# Designing a minibinder, one substitution at a time

The target is a meiotically up-regulated gene family-domain-containing protein from leotiomyceta.

Target sequence: MKFTTLVNVALLVTGSLAYSNNCKGSSNSPSITDCQEAIRRIDEGSDYGDGSEFSVGNCYMVYATNGAGEQKLSGKNIRDTAQSILDSCGHHKGSYGTNNCDSCHVTVNYRAPKRF

Starting binder sequence: SYDRAFRLQMRELRRLQQSPDFIRNIDALIERAIREYERALGRPLSDAVLAQARQIAERMKREARNPANADDVSNAFIDALDILAQ

Structure prediction before any mutation:
């Protein structure tokens, strides 16, 4: 039985544990204006932990670690990740990994505002 | 307010999705969301809205059987909250 060391090395090298970036979202799309405002409000120099929310209007925007603990991350990384979602996802929603842990990611999605 | 209700329910979803009991708790999650949105609205939601939200709970249970569908589950839940906000 000599597969244990090889399996560990292969998993470390492949990067297959990285977050699977996607442009999935709920049925509605957030406005690009609300999402750009949400990004603008993120302080590049601050550190943020699991569940930090930056929502504005119809734009739901969150940093989450999916059970990996706080995994404090710079606002600059969160802003850049959110902007990448907006640039790459044609409906302004998706979830992209932040590369500081396997399950760490930013989500941009829709939310209904309070009362119209 | 819907902002508070949405934030609380998304926090609960994230917590529960990490639990081995998640699927068993989906109906309770939806019923809790209903109560929070009725509180924010100040009146009961219509039977049609409730039926739609509960139908989405069934979709969430189907999707949650495969851990790779975690985003699909979250997206379904947001659809339910959007329906409750109508």
């Amino acid at each position: 039985m000599k597969f244990t060391t090889l399996v560990n090395v292969a998993l470390l090298v492949t990067g297959s544990l990285a977050y699977s970036n996607n442009c999935k979202g709920s049925s509605n799309s957030p406005s690009i204006t609300d999402c750009q405002e949400a990004i603008r409000r993120i302080d590049e120099g601050s550190d943020y932990g699991d569940g930090s929310e930056f929502s504005v209007g119809n734009c739901y925007m969150v940093y989450a670690t999916n059970g990996a603990g706080e995994q404090k991350l710079s606002g600059k990384n969160i802003r850049d990740t959110a902007q990448s979602i907006l640039d790459s996802c044609g409906h302004h929603k998706g979830s992209y990994g932040t590369n500081n842990c396997d399950s760490c990611h930013v989500t941009v999605n829709y939310r209904a505002p309070k009362r119209f | 307010s819907y902002d508070r209700a949405f934030r609380l329910q998304m926090r609960e979803l994230r917590r529960l999705q990490q639990s081995p009991d998640f699927i068993r708790n989906i109906d309770a999650l939806i019923e809790r969301a209903i109560r929070e949105y009725e509180r924010a609205l100040g009146r009961p939601l219509s039977d049609a809205v409730l039926a739609q939200a509960r139908q989405i709970a069934e979709r969430m249970k189907r999707e949650a059987r495969n851990p790779a569908n975690a985003d699909d589950v979250s997206n379904a839940f947001i659809d339910a909250l959007d329906i409750l906000a109508q």

Every structure here, and every gain, loss or lack of change in binding, is computed rather than measured.

## 1. Phe6 to Trp

Problem: What happens when Phe6, in the binder's first helix, becomes Trp?

Solution: Predicted binding is far weaker, so the starting design remains the parent sequence. Phe6 rests against the target's Tyr60 and Arg111, while the Trp variant cannot be placed reliably on the target. The larger double ring probably does not fit the space available.

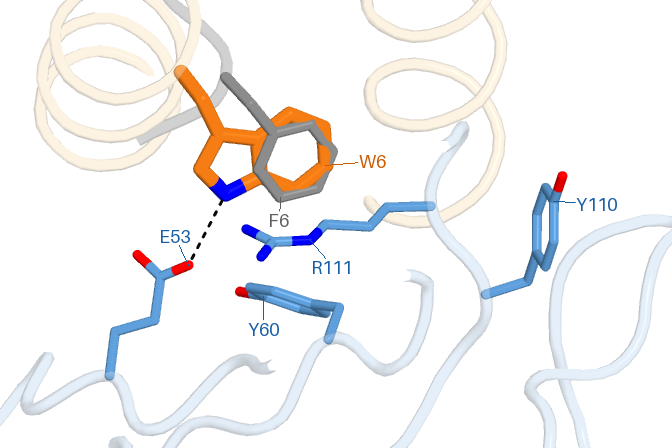
Phe6 to Trp, with the old side chain in gray, the new one in orange, and target residues Glu53, Tyr60, Tyr110 and Arg111 in blue. In every panel, a dashed line is a polar contact in that particular model; a bond that most other predictions lack is treated as absent in the text.

## 2. Ser1 to Arg

Problem: How does Ser1 to Arg, at the binder's N-terminal tip, fare?

Solution: The variant is predicted to bind worse and is dropped. Ser1 grazes the target's Lys114, whereas Arg grazes its Arg115. Elsewhere, binder Gln18 loses contact with target Gly67. Adding positive charge beside an already positive stretch of the target may be the cost.

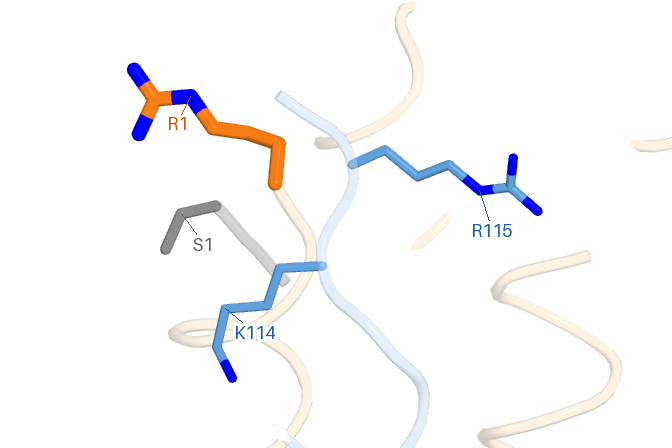
Ser1 to Arg, with target residues Lys114 and Arg115.

## 3. Arg14 to Tyr

Problem: What does Arg14 to Tyr do in the binder's first helix?

Solution: It is predicted to diminish binding sharply, so Arg stays. Arg14 donates a hydrogen bond to the target's Tyr60. The new ring gives up that bond and leans on target Ala64, apparently a poor exchange for a long, flexible side chain with a polar tip.

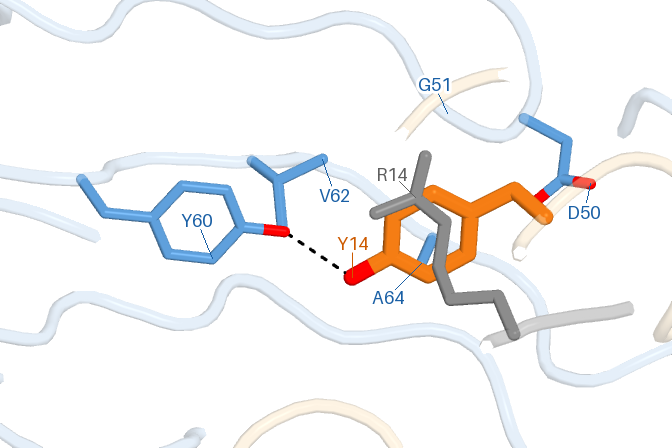
Arg14 to Tyr, with target residues including Tyr60, Val62 and Ala64.

## 4. Gln18 to Asn

Problem: What comes of shortening Gln18 to Asn, farther along the same helix?

Solution: The calculation disfavors this substitution, and it is set aside. Both amides lie against the target's Asn66 and Gly67, and Asn even adds a hydrogen bond to the Gly67 backbone. However, binder Arg7 now sits close to target Arg111, and repulsion between these positive charges may outweigh the new bond.

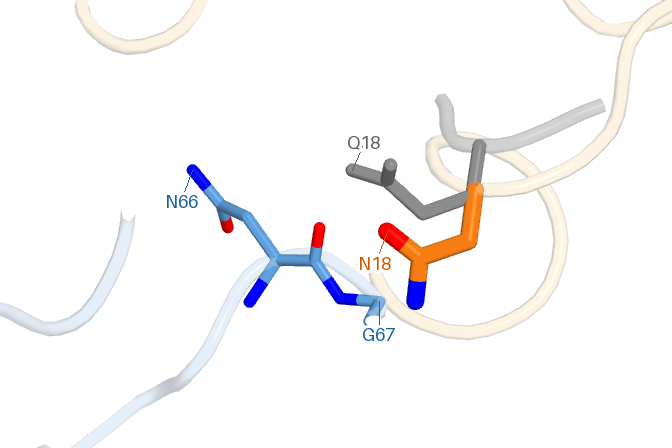
Gln18 to Asn, with target residues Asn66 and Gly67.

## 5. Gln18 to Lys

Problem: How does a charged option at this binder position, Gln18 to Lys, compare with the parent sequence?

Solution: This variant is expected to be a weaker binder, so Gln remains. Where Gln nestles against the target's Asn66 and Gly67, Lys only brushes its Asp50 and Gly67. Binder Asp3 gains contact with target Lys114, seemingly too little to compensate. Gln may simply have the length and neutral tip that suit this loop.

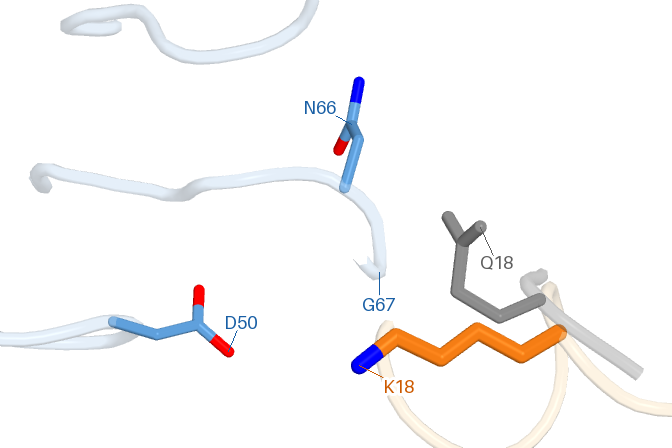
Gln18 to Lys, with target residues Asp50, Asn66 and Gly67.

## 6. Phe6 to Tyr

Problem: What is the effect of Phe6 to Tyr, which adds a hydroxyl group in the binder's first helix?

Solution: The variant is predicted to bind much worse and is discarded. Tyr meets the target's Tyr60 and Arg111 just as Phe does, although binder Gln18 slips away from target Gly67. These contacts hardly explain so large a drop. Taken with the Trp result, it suggests a site with little tolerance for a larger or more polar ring.

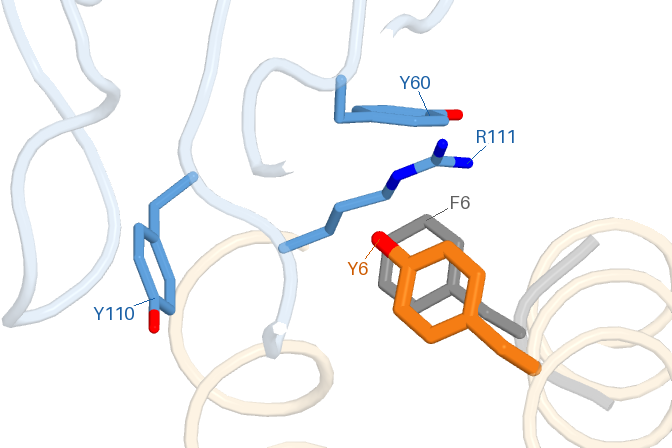
Phe6 to Tyr, with target residues Tyr60, Tyr110 and Arg111.

## 7. Asp82 to Ala

Problem: What happens when Asp82, in the binder's fourth helix, becomes Ala?

Solution: Predicted binding is stronger, and this variant becomes the parent sequence. Asp82 presses on the target's Tyr110 and hydrogen bonds to its Ala112 backbone, while Ala only skims those residues and Asn28. Binder Ile78 trades target Tyr60 for Tyr110, and binder Asp71 loses its hydrogen bond to target Tyr19. Stripping water from a carboxylate is costly, so perhaps the bond made by Asp82 does not repay that expense.

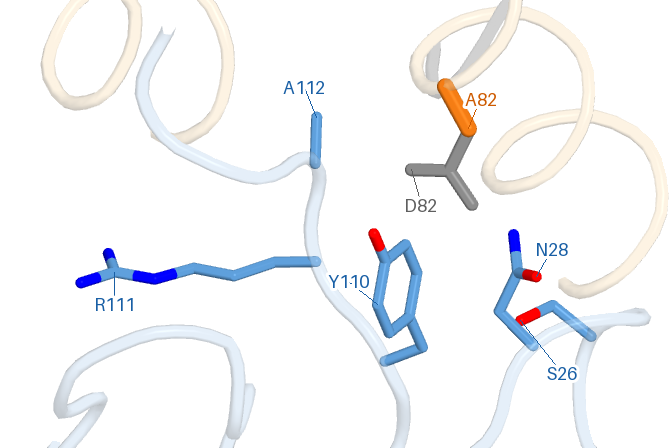
Asp82 to Ala, with target residues including Asn28, Tyr110 and Ala112.

## 8. Arg14 to Asn

Problem: With Ala82 in place, how does Arg14 to Asn fare in the binder's first helix?

Solution: It is strongly disfavored by the calculation and is not kept. In this parent sequence, Arg14 forms a salt bridge with the target's Glu53 as well as the hydrogen bond to its Tyr60. Asn makes no lasting contact with the target. Both Asn and Tyr can form hydrogen bonds, so the reach and charge of Arg are probably what count.

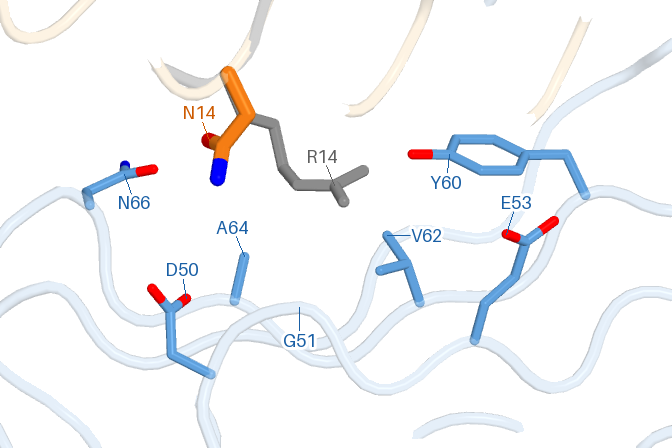
Arg14 to Asn, with target residues including Glu53 and Tyr60.

## 9. Asp72 to Glu

Problem: What does lengthening Asp72 to Glu do in the binder's fourth helix?

Solution: Predicted binding is about the same, and the parent sequence keeps Asp. Either acid forms a salt bridge with the target's Lys24. The pairing seems flexible enough to accommodate an extra methylene group.

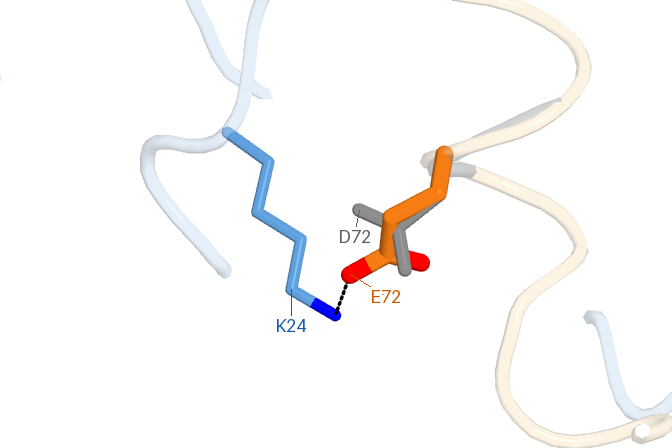
Asp72 to Glu, with target Lys24 and the old binder overlaid on the new pose.

## 10. Asn75 to Asp

Problem: How does the binder respond to Asn75 to Asp, also in its fourth helix?

Solution: The variant is expected to be a far weaker binder, so Asn stays. Asn75 lies against the target's Gly25 and Ser26, hydrogen bonding to the Ser26 backbone and to target Asn109. With Asp, no dependable bound arrangement emerges. The shapes are similar, but Asp is charged and lacks the amide's hydrogen bond donor, which likely disrupts this network.

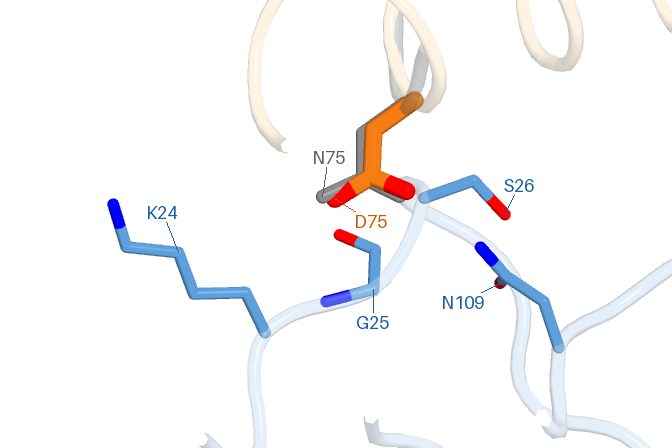
Asn75 to Asp, overlaid on the earlier design's pose, with target residues Lys24, Gly25, Ser26 and Asn109.

## 11. Leu41 to Arg

Problem: What follows from Leu41 to Arg in the binder's second helix?

Solution: The calculation is essentially indifferent, and Leu is retained. Neither side chain stays in touch with the target, which probably explains why such different chemistry is tolerated. Binder Ile78 regains contact with target Tyr60, to no evident benefit.

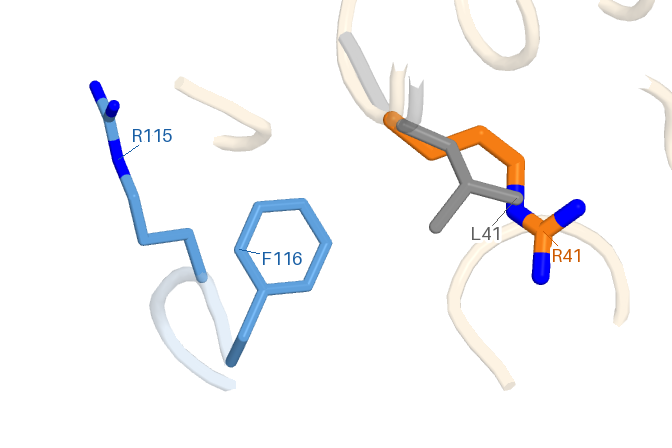
Leu41 to Arg, with target residues Arg115 and Phe116.

## 12. Asp71 to Thr

Problem: What is the effect of Asp71 to Thr in the binder's fourth helix?

Solution: The substitution is predicted to diminish binding greatly and is dropped. Asp71 hydrogen bonds to the target's Asn22, whereas Thr rests on and hydrogen bonds to its Tyr19. The binder also shifts: its Asn75 loses both packing and the backbone hydrogen bond at target Ser26, its Ile78 moves from target Tyr110 to Tyr60, and its Tyr2 meets target Lys114. Asp71 may therefore help hold the helix in register.

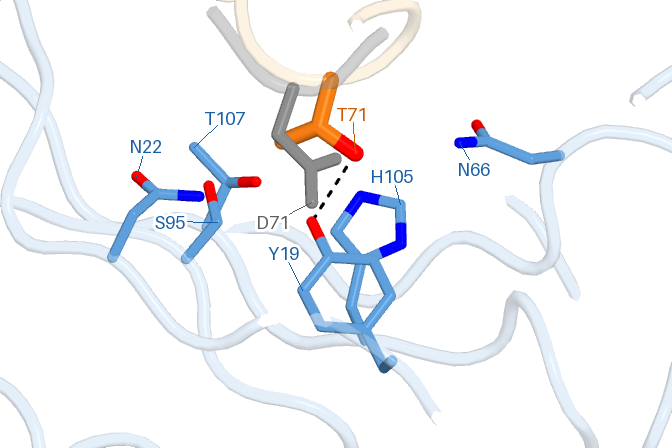
Asp71 to Thr, with the old binder overlaid on the new pose and target residues including Tyr19 and Asn22.

## 13. Asp79 to Thr

Problem: How does Asp79 to Thr fare, about two turns along the same helix?

Solution: Predicted binding is much weaker, and the parent sequence stands. Asp79 sits against the target's Ser26 and Ser27, hydrogen bonding to both the backbone and side chain of Ser27. The Thr variant's position on the target is too uncertain to interpret. A lone hydroxyl probably cannot grip this loop as a carboxylate does, and branched Thr is also less suited to helices.

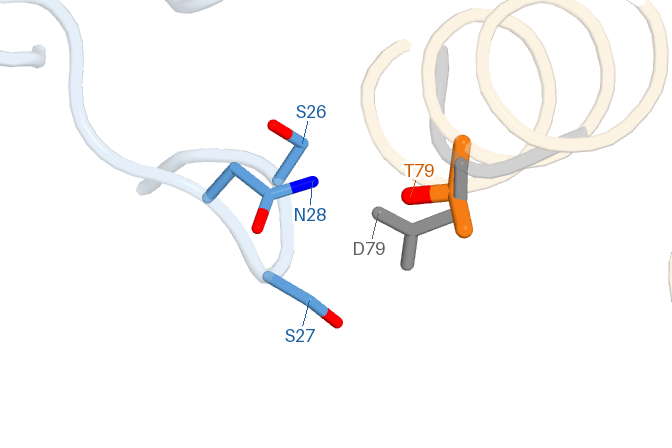
Asp79 to Thr, overlaid on the earlier design's pose, with target residues Ser26, Ser27 and Asn28.

## 14. Leu81 to Phe

Problem: What happens when Leu81, in the binder's fourth helix, becomes Phe?

Solution: The variant is predicted to bind worse, so Leu remains. Both side chains make only glancing contact with the target's Ala112. Elsewhere, binder Ile78 picks up target Tyr60, but binder Asp3 loses its salt bridge to target Arg111. The cost may be indirect, with the bulkier ring nudging the first helix.

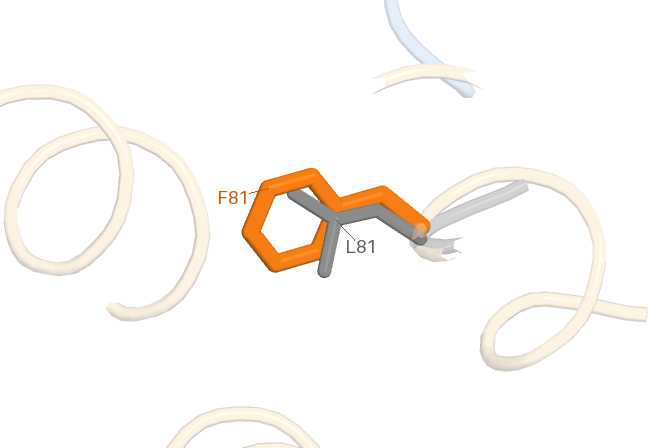
Leu81 to Phe, with no target residue near enough to be shown.

## 15. Met10 to Leu

Problem: What does Met10 to Leu, a swap between hydrophobic residues, do in the binder's first helix?

Solution: The calculation heavily disfavors it, and Met is kept. Met10 lies against the target's Tyr60, while the Leu variant finds no convincing seat on the target. A slender, flexible, sulfur-bearing chain may fit against the aromatic ring in a way that branched Leu cannot.

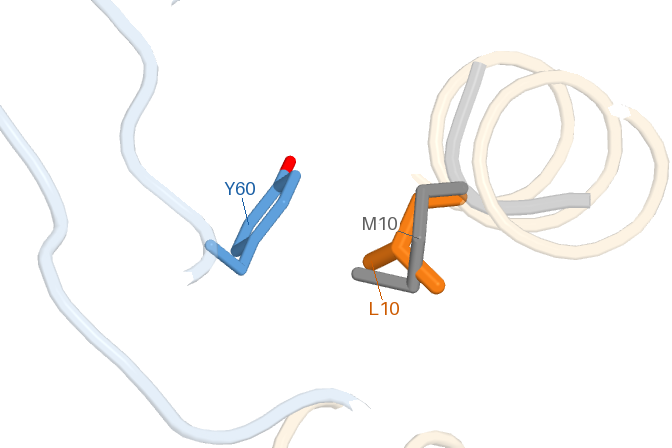
Met10 to Leu, with target residue Tyr60.

## 16. Arg7 to Ser

Problem: How does the binder respond to Arg7 to Ser in its first helix?

Solution: This substitution is predicted to boost binding and joins Ala82 in the parent sequence. Arg7 only brushes the target's Glu53 despite their opposite charges, whereas Ser forms a hydrogen bond with it. Binder Ile78 loses contact with target Tyr110. The gain plausibly comes from the new bond, perhaps helped by removing positive charge from the neighborhood of target Arg111.

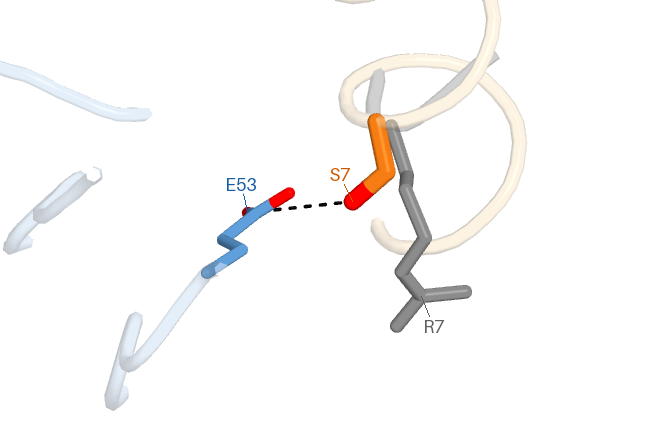
Arg7 to Ser, with target residue Glu53.

## 17. Leu45 to Phe

Problem: What comes of Leu45 to Phe in a loop of the binder?

Solution: Predicted binding is essentially unchanged, and the substitution is not carried forward. Neither Leu nor Phe engages the target consistently, so the ring presumably has nothing to add to the interface.

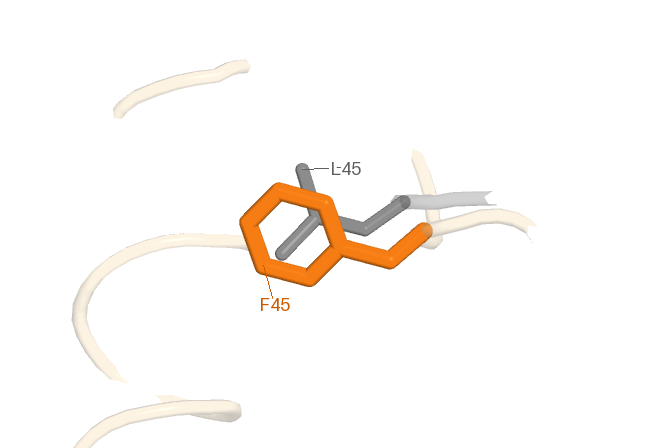
Leu45 to Phe, with no target residue close enough to appear.

## What the predictions favor

The best design carries Asp82 to Ala and Arg7 to Ser. It is predicted to bind far better than the starting binder, and its interface is modelled with confidence.

Final binder sequence: SYDRAFSLQMRELRRLQQSPDFIRNIDALIERAIREYERALGRPLSDAVLAQARQIAERMKREARNPANADDVSNAFIDALAILAQ

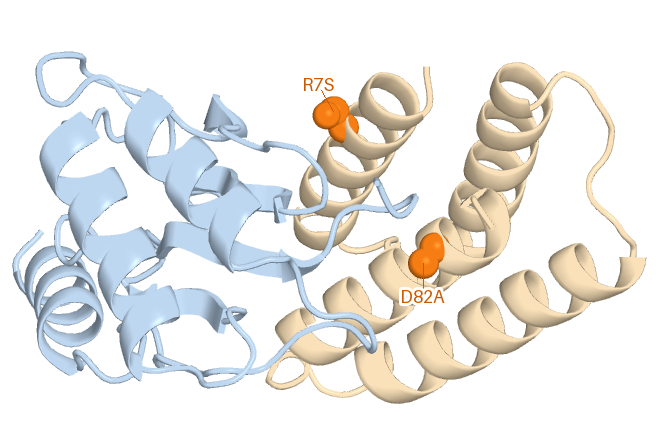
The final complex, with the target in pale blue, the binder in pale orange, and the substituted side chains Ser7 and Ala82 as orange spheres.

The binder's first and fourth helices carry the interface. On the first, the predictions favor Phe6 and Met10 as nonpolar partners for target Tyr60, with long, positive Arg14 hydrogen bonding to the same residue. They also prefer small, polar Ser7 facing target Glu53, and neutral Gln18 against target Asn66 and Gly67. In the final model, binder Asp3 pairs with target Arg111 and Arg115, and binder Tyr2 and Ala85 rest on target Pro113, though no variant tests these positions.

On the fourth helix, the predictions favor precise polar matches: Asp71 for target Asn22, the Asn75 amide for target Ser26 and Asn109, and Asp79 for target Ser27. Either acid at position 72 serves target Lys24, untested Ile78 adds nonpolar packing, and small, uncharged Ala is preferred over Asp at 82.

The calculations argue against larger rings at binder position 6, Leu at 10, Phe at 81, and positive charge at 1 or 18. They also discourage giving up the hydrogen bonding groups at 14, 71, 75 and 79. Substitutions at 41 and 45, away from the interface, offer no predicted gain.